# An antibody Fv against GcvH

The target was the glycine cleavage system protein GcvH from Candidatus Legionella polyplacis: MKKNYQLRFTDTHEWIETNNSKEIYKIGITNYAQKTLGDLIFINFSIKKYQTIKTKDIIAIIESIKAASDIYSPINGTVIEINKNVEHDPSIINHDPYDAGWLVKIKPTNINDIKNLLDQNQYEKLLNS

The starting Fv, numbered sequentially along each chain: VH: EVQLLESGGDLIQPGGSLRLSCAASGVTLSKYSFSWVRQAPGKGLEWVSIIAGSGATNYADSVKGRFTISRDNSKNTLYLQMHSLRAEDTAVYYCARLDLLRGSAVWGKGTTVTVSS VL: DIVMTQSPSFLSASVGDRVTITCRASQGIIKALAWYQQKPGKAPKLLIQAASSLHSGVPSRFSGSGSGTEFTLTISSLQPEDFATYYCQQSKDLPFTFGQGTKVEIK

Predicted starting complex, target first:
Amino acid sequence: MKKNYQLRFTDTHEWIETNNSKEIYKIGITNYAQKTLGDLIFINFSIKKYQTIKTKDIIAIIESIKAASDIYSPINGTVIEINKNVEHDPSIINHDPYDAGWLVKIKPTNINDIKNLLDQNQYEKLLNS
Amino acid sequence: EVQLLESGGDLIQPGGSLRLSCAASGVTLSKYSFSWVRQAPGKGLEWVSIIAGSGATNYADSVKGRFTISRDNSKNTLYLQMHSLRAEDTAVYYCARLDLLRGSAVWGKGTTVTVSS
Amino acid sequence: DIVMTQSPSFLSASVGDRVTITCRASQGIIKALAWYQQKPGKAPKLLIQAASSLHSGVPSRFSGSGSGTEFTLTISSLQPEDFATYYCQQSKDLPFTFGQGTKVEIK
């Protein structure tokens, strides 16, 4: 419950953790995204540790038995860590998309850019509109 | 800029074979899912086939066993091999990049297959 | 296969009219639905993804709604360039079927 209030969202179904005062934030895909994709079998990260990336850069291509989808960076920043557990077992994303299913840790270039992302109420409105 | 260009459409007799090509630029085929979608004259869109980045394939029942989707990563080119062609296969054939969450935003301009009786 | 049924198949309207097109799925598809616009001789153009999310560069007069089995594309104020055929497509289960299309003509 409290985790959802600490998240910001994209209209492309990524989340970013907005923990106060921290320089390193987690990125993943939403519960809606993993349900729509179905059972995940592959994730192919398009980025490397310490790479600088921009908003809307592809960070991974995720694949279910049905097809694939691009996963975009919600923000400008530097890649700090890629989740090797998810790389080994993408089904973690299906079971726990907001916690164990994180994909990438990023150090944002400008933390104020998070203000441009959807809060939970705005994201839920996007899904229900 | 991602661009897709189909070729290989032709006039062919029933029972014949034809291979369509879709040349891609600005995108690496092995990283994404690509579809063939066809449209018979004056009719609606019909999904035909998909190949995922992993190489997994699926087909519409109407073409299963007769059509094969494939790709050549060295040429960055998608193929649709068609056998045992029927009059009802007459259509414009499009290739499109499919993103499962976002639909198909990138399409080729199409190539026309005519199977005359 | 999931059957997608569009209504109406044909529609005539004036510039400025509000136009509504519906799409019904034979099974629940959550929000795994896209809307496409196609003009004669052209490839389809993506308008709406995930039932309600407007694709980049699409005018805001287009909107989508729905979940489950019932979906709607709305054009709030029809423009001359909106003369086209509109298709829905589900992406819940293979094969990814299209609706039969709705042709919109301007009076």
């Amino acid at each position: 419950m409290k985790k959802n209030y600490q998240l910001r969202f994209t209209d492309t179904h990524e989340w970013i953790e907005t923990n106060n005062s921290k320089e390193i934030y987690k990125i993943g895909i939403t519960n809606y995204a993993q349900k729509t994709l179905g059972d995940l079998i592959f994730i192919n990260f398009s980025i490397k540790k310490y790479q600088t990336i921009k908003t809307k850069d592809i960070i991974a291509i995720i694949e279910s038995i049905k097809a694939a989808s691009d996963i975009y960076s919600p923000i400008n920043g530097t890649v700090i860590e890629i989740n090797k557990n998810v790389e080994h077992d993408p089904s973690i994303i299906n079971h726990d998309p907001y916690d164990a299913g994180w994909l990438v840790k990023i150090k944002p270039t400008n933390i104020n850019d998070i203000k441009n992302l959807l809060d939970q109420n705005q994201y839920e409105k996007l899904l229900n509109s | 800029e991602v661009q897709l260009l189909e070729s290989g459409g032709d006039l062919i007799q029933p029972g014949g074979s034809l291979r369509l090509s879709c040349a891609a630029s600005g995108v690496t085929l092995s990283k994404y899912s690509f579809s063939w979608v066809r449209q018979a004259p004056g009719k609606g869109l019909e999904w035909v086939s998909i190949i995922a980045g992993s190489g997994a394939t699926n087909y519409a029942d109407s073409v299963k066993g007769r059509f094969t989707i494939s790709r050549d990563n060295s040429k960055n080119t998608l193929y649709l091999q068609m056998h045992s062609l029927r009059a009802e296969d007459t259509a414009v054939y499009y290739c499109a990049r499919l993103d499962l969450l976002r639909g198909s935003a990138v399409w080729g301009k199409g190539t026309t297959v005519t199977v005359s009786s | 296969d999931i059957v997608m049924t569009q209504s109406p198949s044909f529609l005539s309207a004036s510039v400025g009219d509000r136009v509504t097109i519906t799409c019904r799925a034979s099974q629940g598809i959550i929000k795994a639905l896209a809307w496409y616009q196609q003009k004669p001789g052209k490839a389809p153009k993506l308008l709406i993804q995930a039932a309600s999310s407007l694709h980049s560069g699409v005018p805001s007069r287009f909107s989508g709604s729905g979940s489950g089995t019932e979906f709607t594309l709305t054009i709030s104020s029809l423009q001359p360039e909106d003369f086209a055929t509109y298709y829905c497509q589900q992406s819940k289960d293979l094969p990814f079927t299209f609706g039969q299309g709705t042709k919109v003509e301007i009076k």

The site centred on the target's Glu63 to Tyr72, flanked by its Thr12 and His13, its helix at Tyr32 to Leu37, and its C-terminus. CDR-H3 lay against the middle, CDR-H2 met target Glu63, and the light chain reached target Lys66 and the C-terminus.

All structures and binding effects were predicted from modelled interfaces, not measured. Each round started from the best design so far, the template.

## The light-chain loops, CDR-H1 and CDR-H2

Round 1 made light-chain Ser91Thr in CDR-L3, where the serine grazed target Lys66. The change improved predicted binding and entered the template. Threonine touched Lys66 just as lightly. Elsewhere, light-chain Gly66 gained a backbone hydrogen bond to target Ser129, and heavy-chain Arg102 stopped packing on target Thr12. The local contacts did not explain the gain.

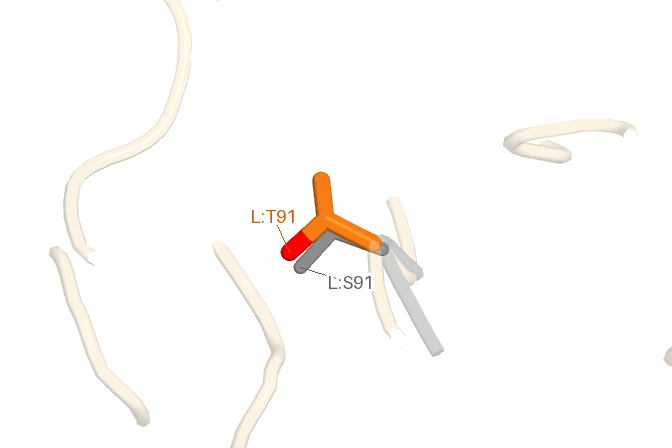
Light-chain Ser91Thr, with the old side chain gray and the new one orange; target residues, blue in these close-ups, were too distant to draw here. These views use one predicted model apiece and draw its polar contacts as dashes; the description keeps to bonds found in a majority of the models.

Round 2 tried light-chain Ile30Asp in CDR-L1, where isoleucine brushed target Lys35 and Thr36. Predicted binding was lower than for the template. Aspartate only skimmed target Tyr32, so a small hydrophobic contact had probably been traded for an unpaired charge.

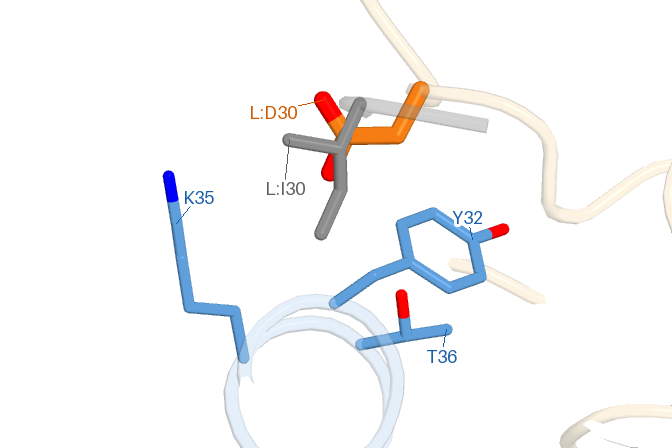
Light-chain Ile30Asp with target Tyr32, Lys35 and Thr36.

Round 3 made heavy-chain Ala52Ser in CDR-H2, at an alanine lightly touching target Glu63 and Ala67. With serine present, the predicted grip held about steady, and the template stayed. The hydroxyl hydrogen-bonded to Glu63, perhaps only repaying the cost of shedding water.

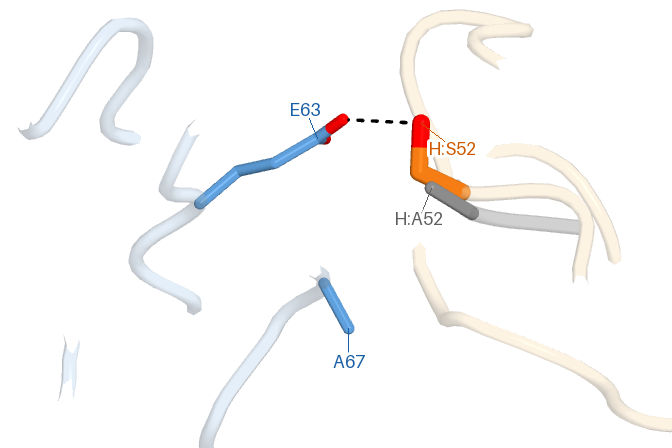
Heavy-chain Ala52Ser with target Glu63 and Ala67.

Round 4 tested light-chain Ser52Asp in CDR-L2, where serine grazed target Leu126 and Ser129. The variant showed a loss in predicted affinity. Aspartate hydrogen-bonded to Ser129, and light-chain Lys31 gained a bond to the Leu126 backbone. A negative charge near the target's terminal carboxylate may have outweighed both.

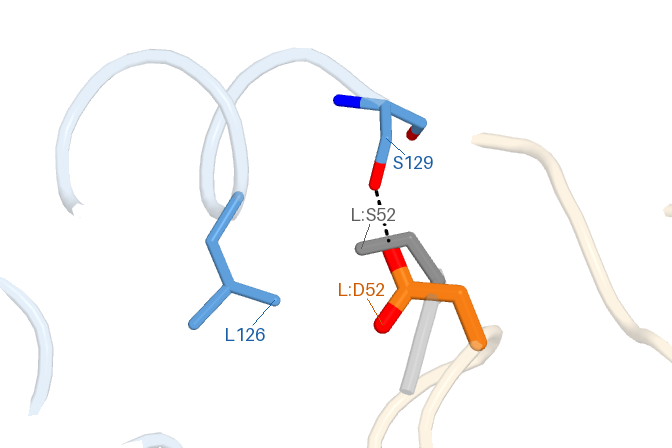
Light-chain Ser52Asp with target Leu126 and Ser129.

Round 5 combined heavy-chain Asn58Trp with light-chain Ser53Val and Phe96Asp. The asparagine had no steady contact, the serine brushed target Asp11 and Leu126, and the phenylalanine brushed target Lys66. Together they produced a large loss in predicted binding. Tryptophan packed on target Ile65 and Lys66, and valine on Leu126, while aspartate found no steady partner. Putting a charge where the two antibody domains usually meet was a plausible cause, though it was not isolated.

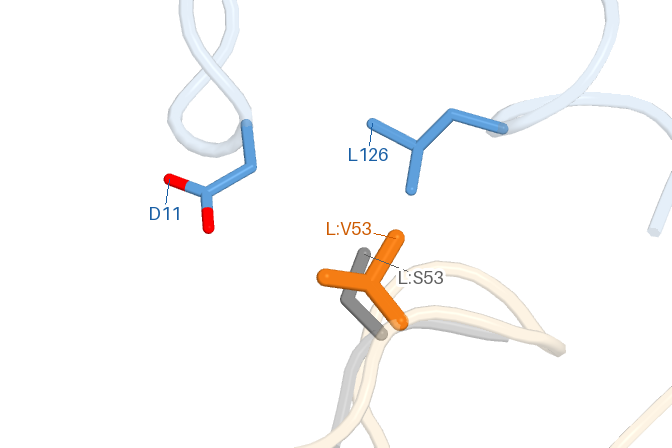
Light-chain Ser53Val with target Asp11 and Leu126.

Round 6 made heavy-chain Ser33Asn in CDR-H1, where serine hydrogen-bonded to the backbone of target Ala68. The swap left a weaker predicted binder. Asparagine kept that bond and packed on target Ala67 and Ala68, so its larger amide may have crowded the strand.

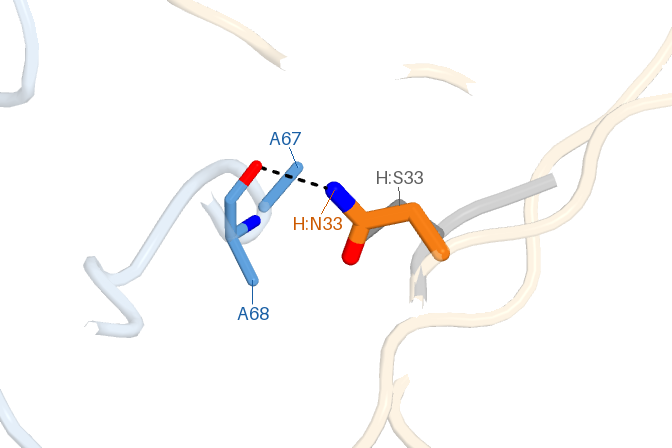
Heavy-chain Ser33Asn with target Ala67 and Ala68.

Round 7 tried light-chain Ser53Asn, again replacing the serine beside target Asp11 and Leu126. It had essentially no effect on predicted binding and was not kept. Asparagine hydrogen-bonded to target His13 and the Asp11 backbone and packed on Leu126. At this edge, water probably offered equally good bonds.

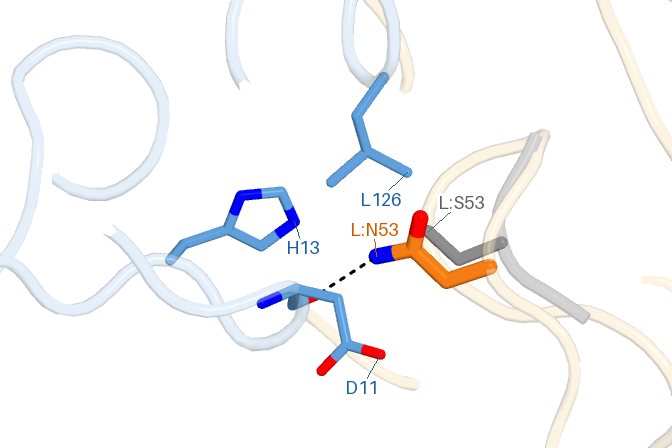
Light-chain Ser53Asn with target Asp11, His13 and Leu126.

Round 8 tested light-chain Ser52Thr, next to target Leu126 and Ser129. Predicted binding seemed level with the template, which stayed. Threonine kept the same light contacts, and light-chain Lys31 again bonded to the Leu126 backbone. This suggested that charge, more than size, had been the trouble with aspartate.

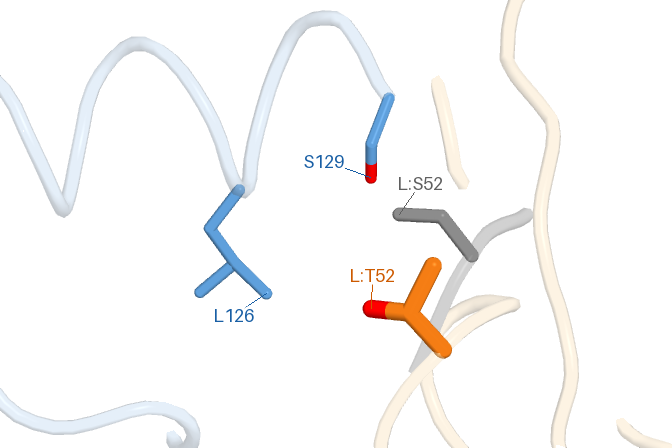
Light-chain Ser52Thr with target Leu126 and Ser129.

## CDR-H3 and the central strand

Round 9 combined heavy-chain Leu98Phe, Leu100Pro and Arg102His. Leu98 grazed target Ala68. Leu100 packed on target Leu37, Lys66 and Ala67 and made a backbone bond with Ala68. Arg102 salt-bridged target Glu14, packed on Tyr72, and hydrogen-bonded to Ser69 and the Thr12 and Asp70 backbones.

With all three changes, the predicted hold tightened, and this became the template. Phenylalanine packed on target Ala67, and proline on Leu37 and Ala67. Histidine packed on Thr12 and Tyr72 and kept the Asp70 bond. Better packing or a stiffer loop may have offset the lost salt bridge and hydrogen bonds, but no single change could be credited.

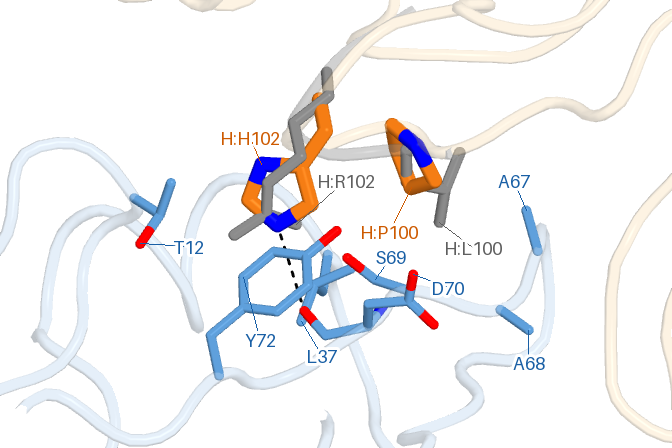
Heavy-chain Arg102His and Leu100Pro with target Thr12, Leu37, Ala67 to Asp70, and Tyr72.

Round 10 brought heavy-chain Asp99Tyr and Pro100Trp together with light-chain Ala50Thr. The aspartate hydrogen-bonded to target Ser69 and the Asp70 backbone, the proline lay on target Leu37 and Ala67, and the alanine brushed target His13 and Tyr32. Predicted affinity fell steeply. Tyrosine packed along target Ala68 to Asp70, tryptophan reached the helix, and threonine grazed target Thr12. The pose shifted, and heavy-chain Ser54 lost its bonds to target Glu63. The two bulky rings had probably levered the Fv aside.

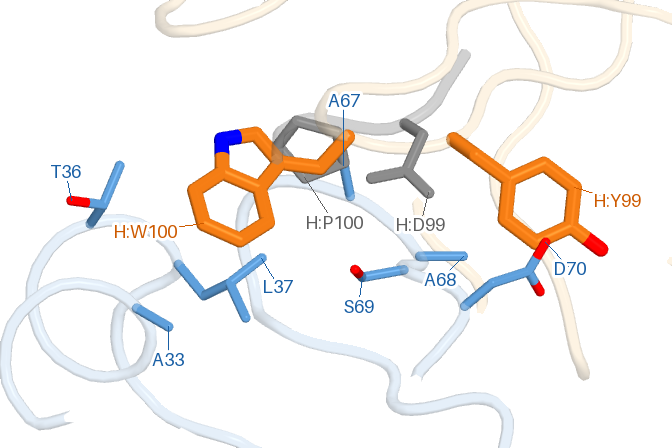
Heavy-chain Pro100Trp and Asp99Tyr with target Ala33, Thr36, Leu37 and Ala67 to Asp70.

Round 11 made heavy-chain Ser54Thr, Pro100Leu and His102Arg. Serine bonded to target Glu63 through both backbone and side chain, proline packed on target Leu37 and Ala67, and histidine met target Thr12, Asp70 and Tyr72. Introduced into the template, these produced a loss in predicted binding. Leucine and arginine recovered their earlier contacts, salt bridge included, while threonine packed on Glu63 but kept only the side-chain bond. Either that lost backbone bond or the reversions could have been responsible.

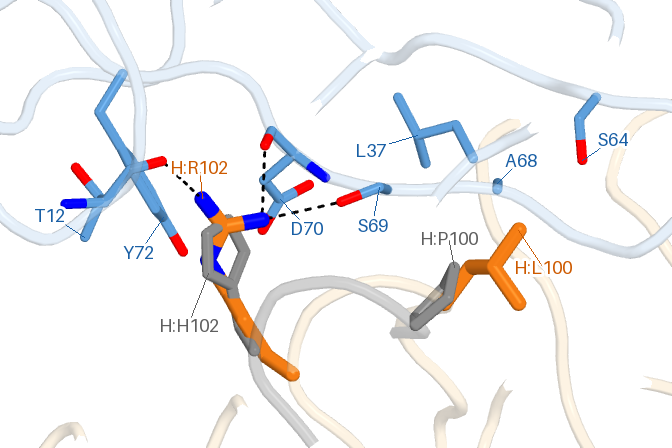
Heavy-chain His102Arg and Pro100Leu with target Thr12, Leu37, Ser64, Ala68 to Asp70, and Tyr72.

Round 12 tested heavy-chain Leu101Ile, where leucine packed on target Ala33, Thr36, Leu37 and Ser69. The swap left a far weaker predicted binder. Isoleucine kept those neighbours and added target His13, but heavy-chain His102 switched its backbone partner from target Asp70 to Thr12. Branching closer to the main chain probably distorted the loop tip.

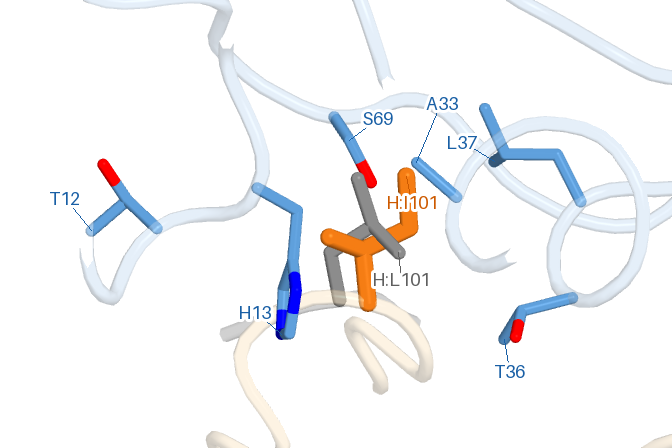
Heavy-chain Leu101Ile with target Thr12, His13, Ala33, Thr36, Leu37 and Ser69.

## Around target Glu63 and Lys66

Round 13 combined heavy-chain Ile50Leu, Gly53Ile and Phe98Tyr. The isoleucine brushed target Lys66 and Ala67, the glycine grazed target Glu63, and the phenylalanine packed on Ala67. The set sharply weakened predicted binding. The complex could not be modelled reliably, so any reason was speculative, though a side chain at position 53 may have lacked room.

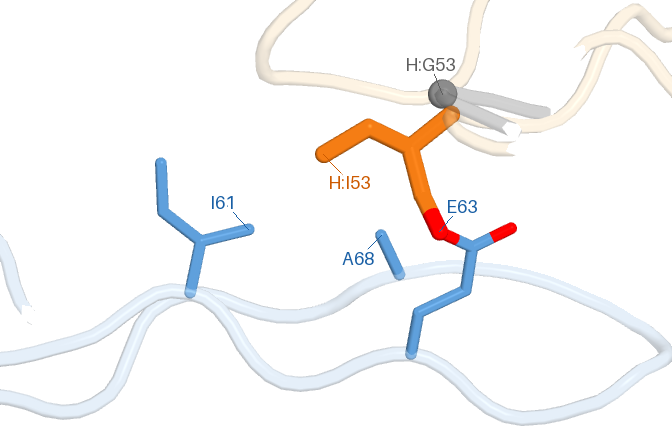
Heavy-chain Gly53Ile with target Ile61, Glu63 and Ala68.

Round 14 made heavy-chain Gly53Arg, Arg97Lys and Phe98Tyr. The glycine and phenylalanine sat as before, and Arg97 salt-bridged target Asp70. Predicted binding was far below the template's, again without a trustworthy pose. This round and the previous one both replaced Gly53 and introduced Tyr98, so those suspects could not be separated.

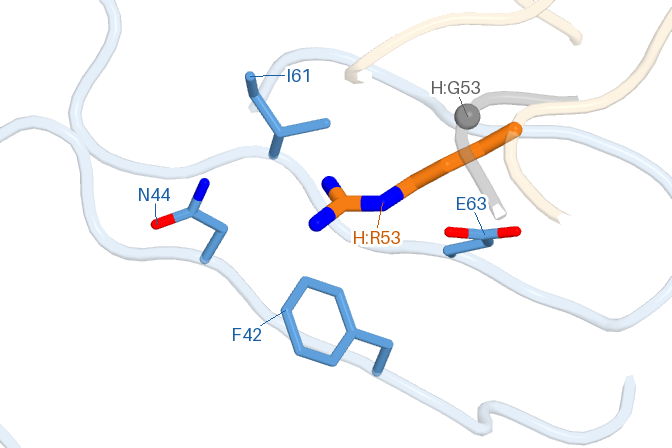
Heavy-chain Gly53Arg with target Phe42, Asn44, Ile61 and Glu63.

Round 15 tried light-chain Thr91Asp, where threonine now had no steady target contact. With aspartate present, the predicted hold tightened, and the change entered the template. Its backbone hydrogen-bonded to target Lys66, and heavy-chain Leu101 gained packing on target Tyr32. A negative charge near the lysine may have helped, although no salt bridge appeared.

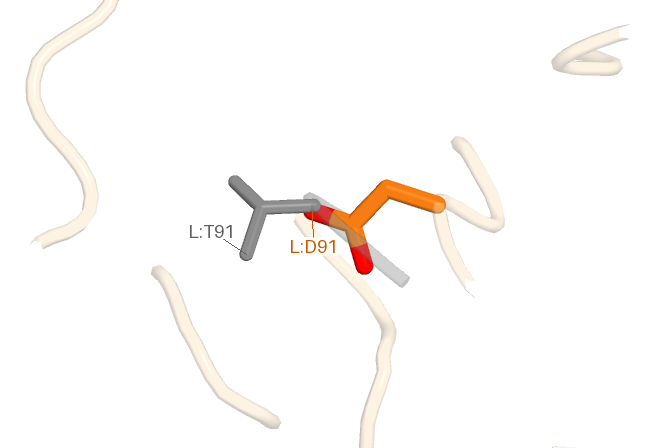
Light-chain Thr91Asp, with no target residue near enough to draw.

Round 16 combined heavy-chain Ala56Ser, Pro100Leu and His102Arg. Alanine grazed target Ile41, proline packed on target Ala67, and histidine met target Thr12, Asp70 and Tyr72. The variant lost predicted affinity. Serine still grazed Ile41 and leucine added target Lys66, but arginine kept only Tyr72, and light-chain Ser52 lost its bond to target Ser129. Echoing round 11, this suggested that the proline and histidine were useful as a pair, though a third change again blurred the comparison.

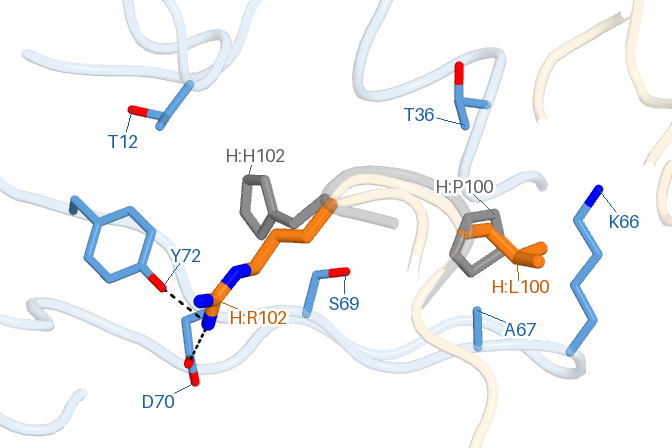
Heavy-chain His102Arg and Pro100Leu with target Thr12, Thr36, Lys66, Ala67, Ser69, Asp70 and Tyr72.

## The whole interface

The best design came from round 15, carrying heavy-chain Leu98Phe, Leu100Pro and Arg102His with light-chain Ser91Asp. Its interface was confidently modelled, and its predicted binding far exceeded that of the starting Fv.

Its sequence: VH: EVQLLESGGDLIQPGGSLRLSCAASGVTLSKYSFSWVRQAPGKGLEWVSIIAGSGATNYADSVKGRFTISRDNSKNTLYLQMHSLRAEDTAVYYCARFDPLHGSAVWGKGTTVTVSS VL: DIVMTQSPSFLSASVGDRVTITCRASQGIIKALAWYQQKPGKAPKLLIQAASSLHSGVPSRFSGSGSGTEFTLTISSLQPEDFATYYCQQDKDLPFTFGQGTKVEIK

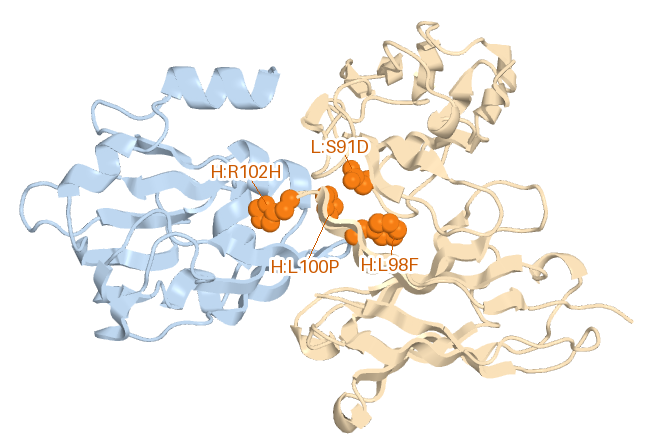
The final complex, with the target pale blue, the binder pale orange and the side chains that differ from the start as orange spheres.

The predictions favored a closely fitted CDR-H3. Heavy-chain Leu101 supplied an unaltered hydrophobic anchor against the target helix, and Asp99 bonded to target Ser69. Heavy-chain Phe98, Pro100 and His102 worked as a set, with proline on target Ala67 and histidine on target Thr12 and Tyr72. Small residues suited heavy-chain positions 33, 53 and 54, the latter two bonding to target Glu63. Around target Lys66, the models favored light-chain Asp91 and retained the ring of Phe96.

They disfavored aspartate at light-chain positions 30 and 52 and isoleucine at heavy-chain 101. Less certainly, because those changes came in groups, they argued against bulky aromatics at heavy-chain 99 and 100 and against replacing Gly53 or adding a hydroxyl to Phe98. Extra hydrogen bonds at the rim brought no predicted gain by themselves.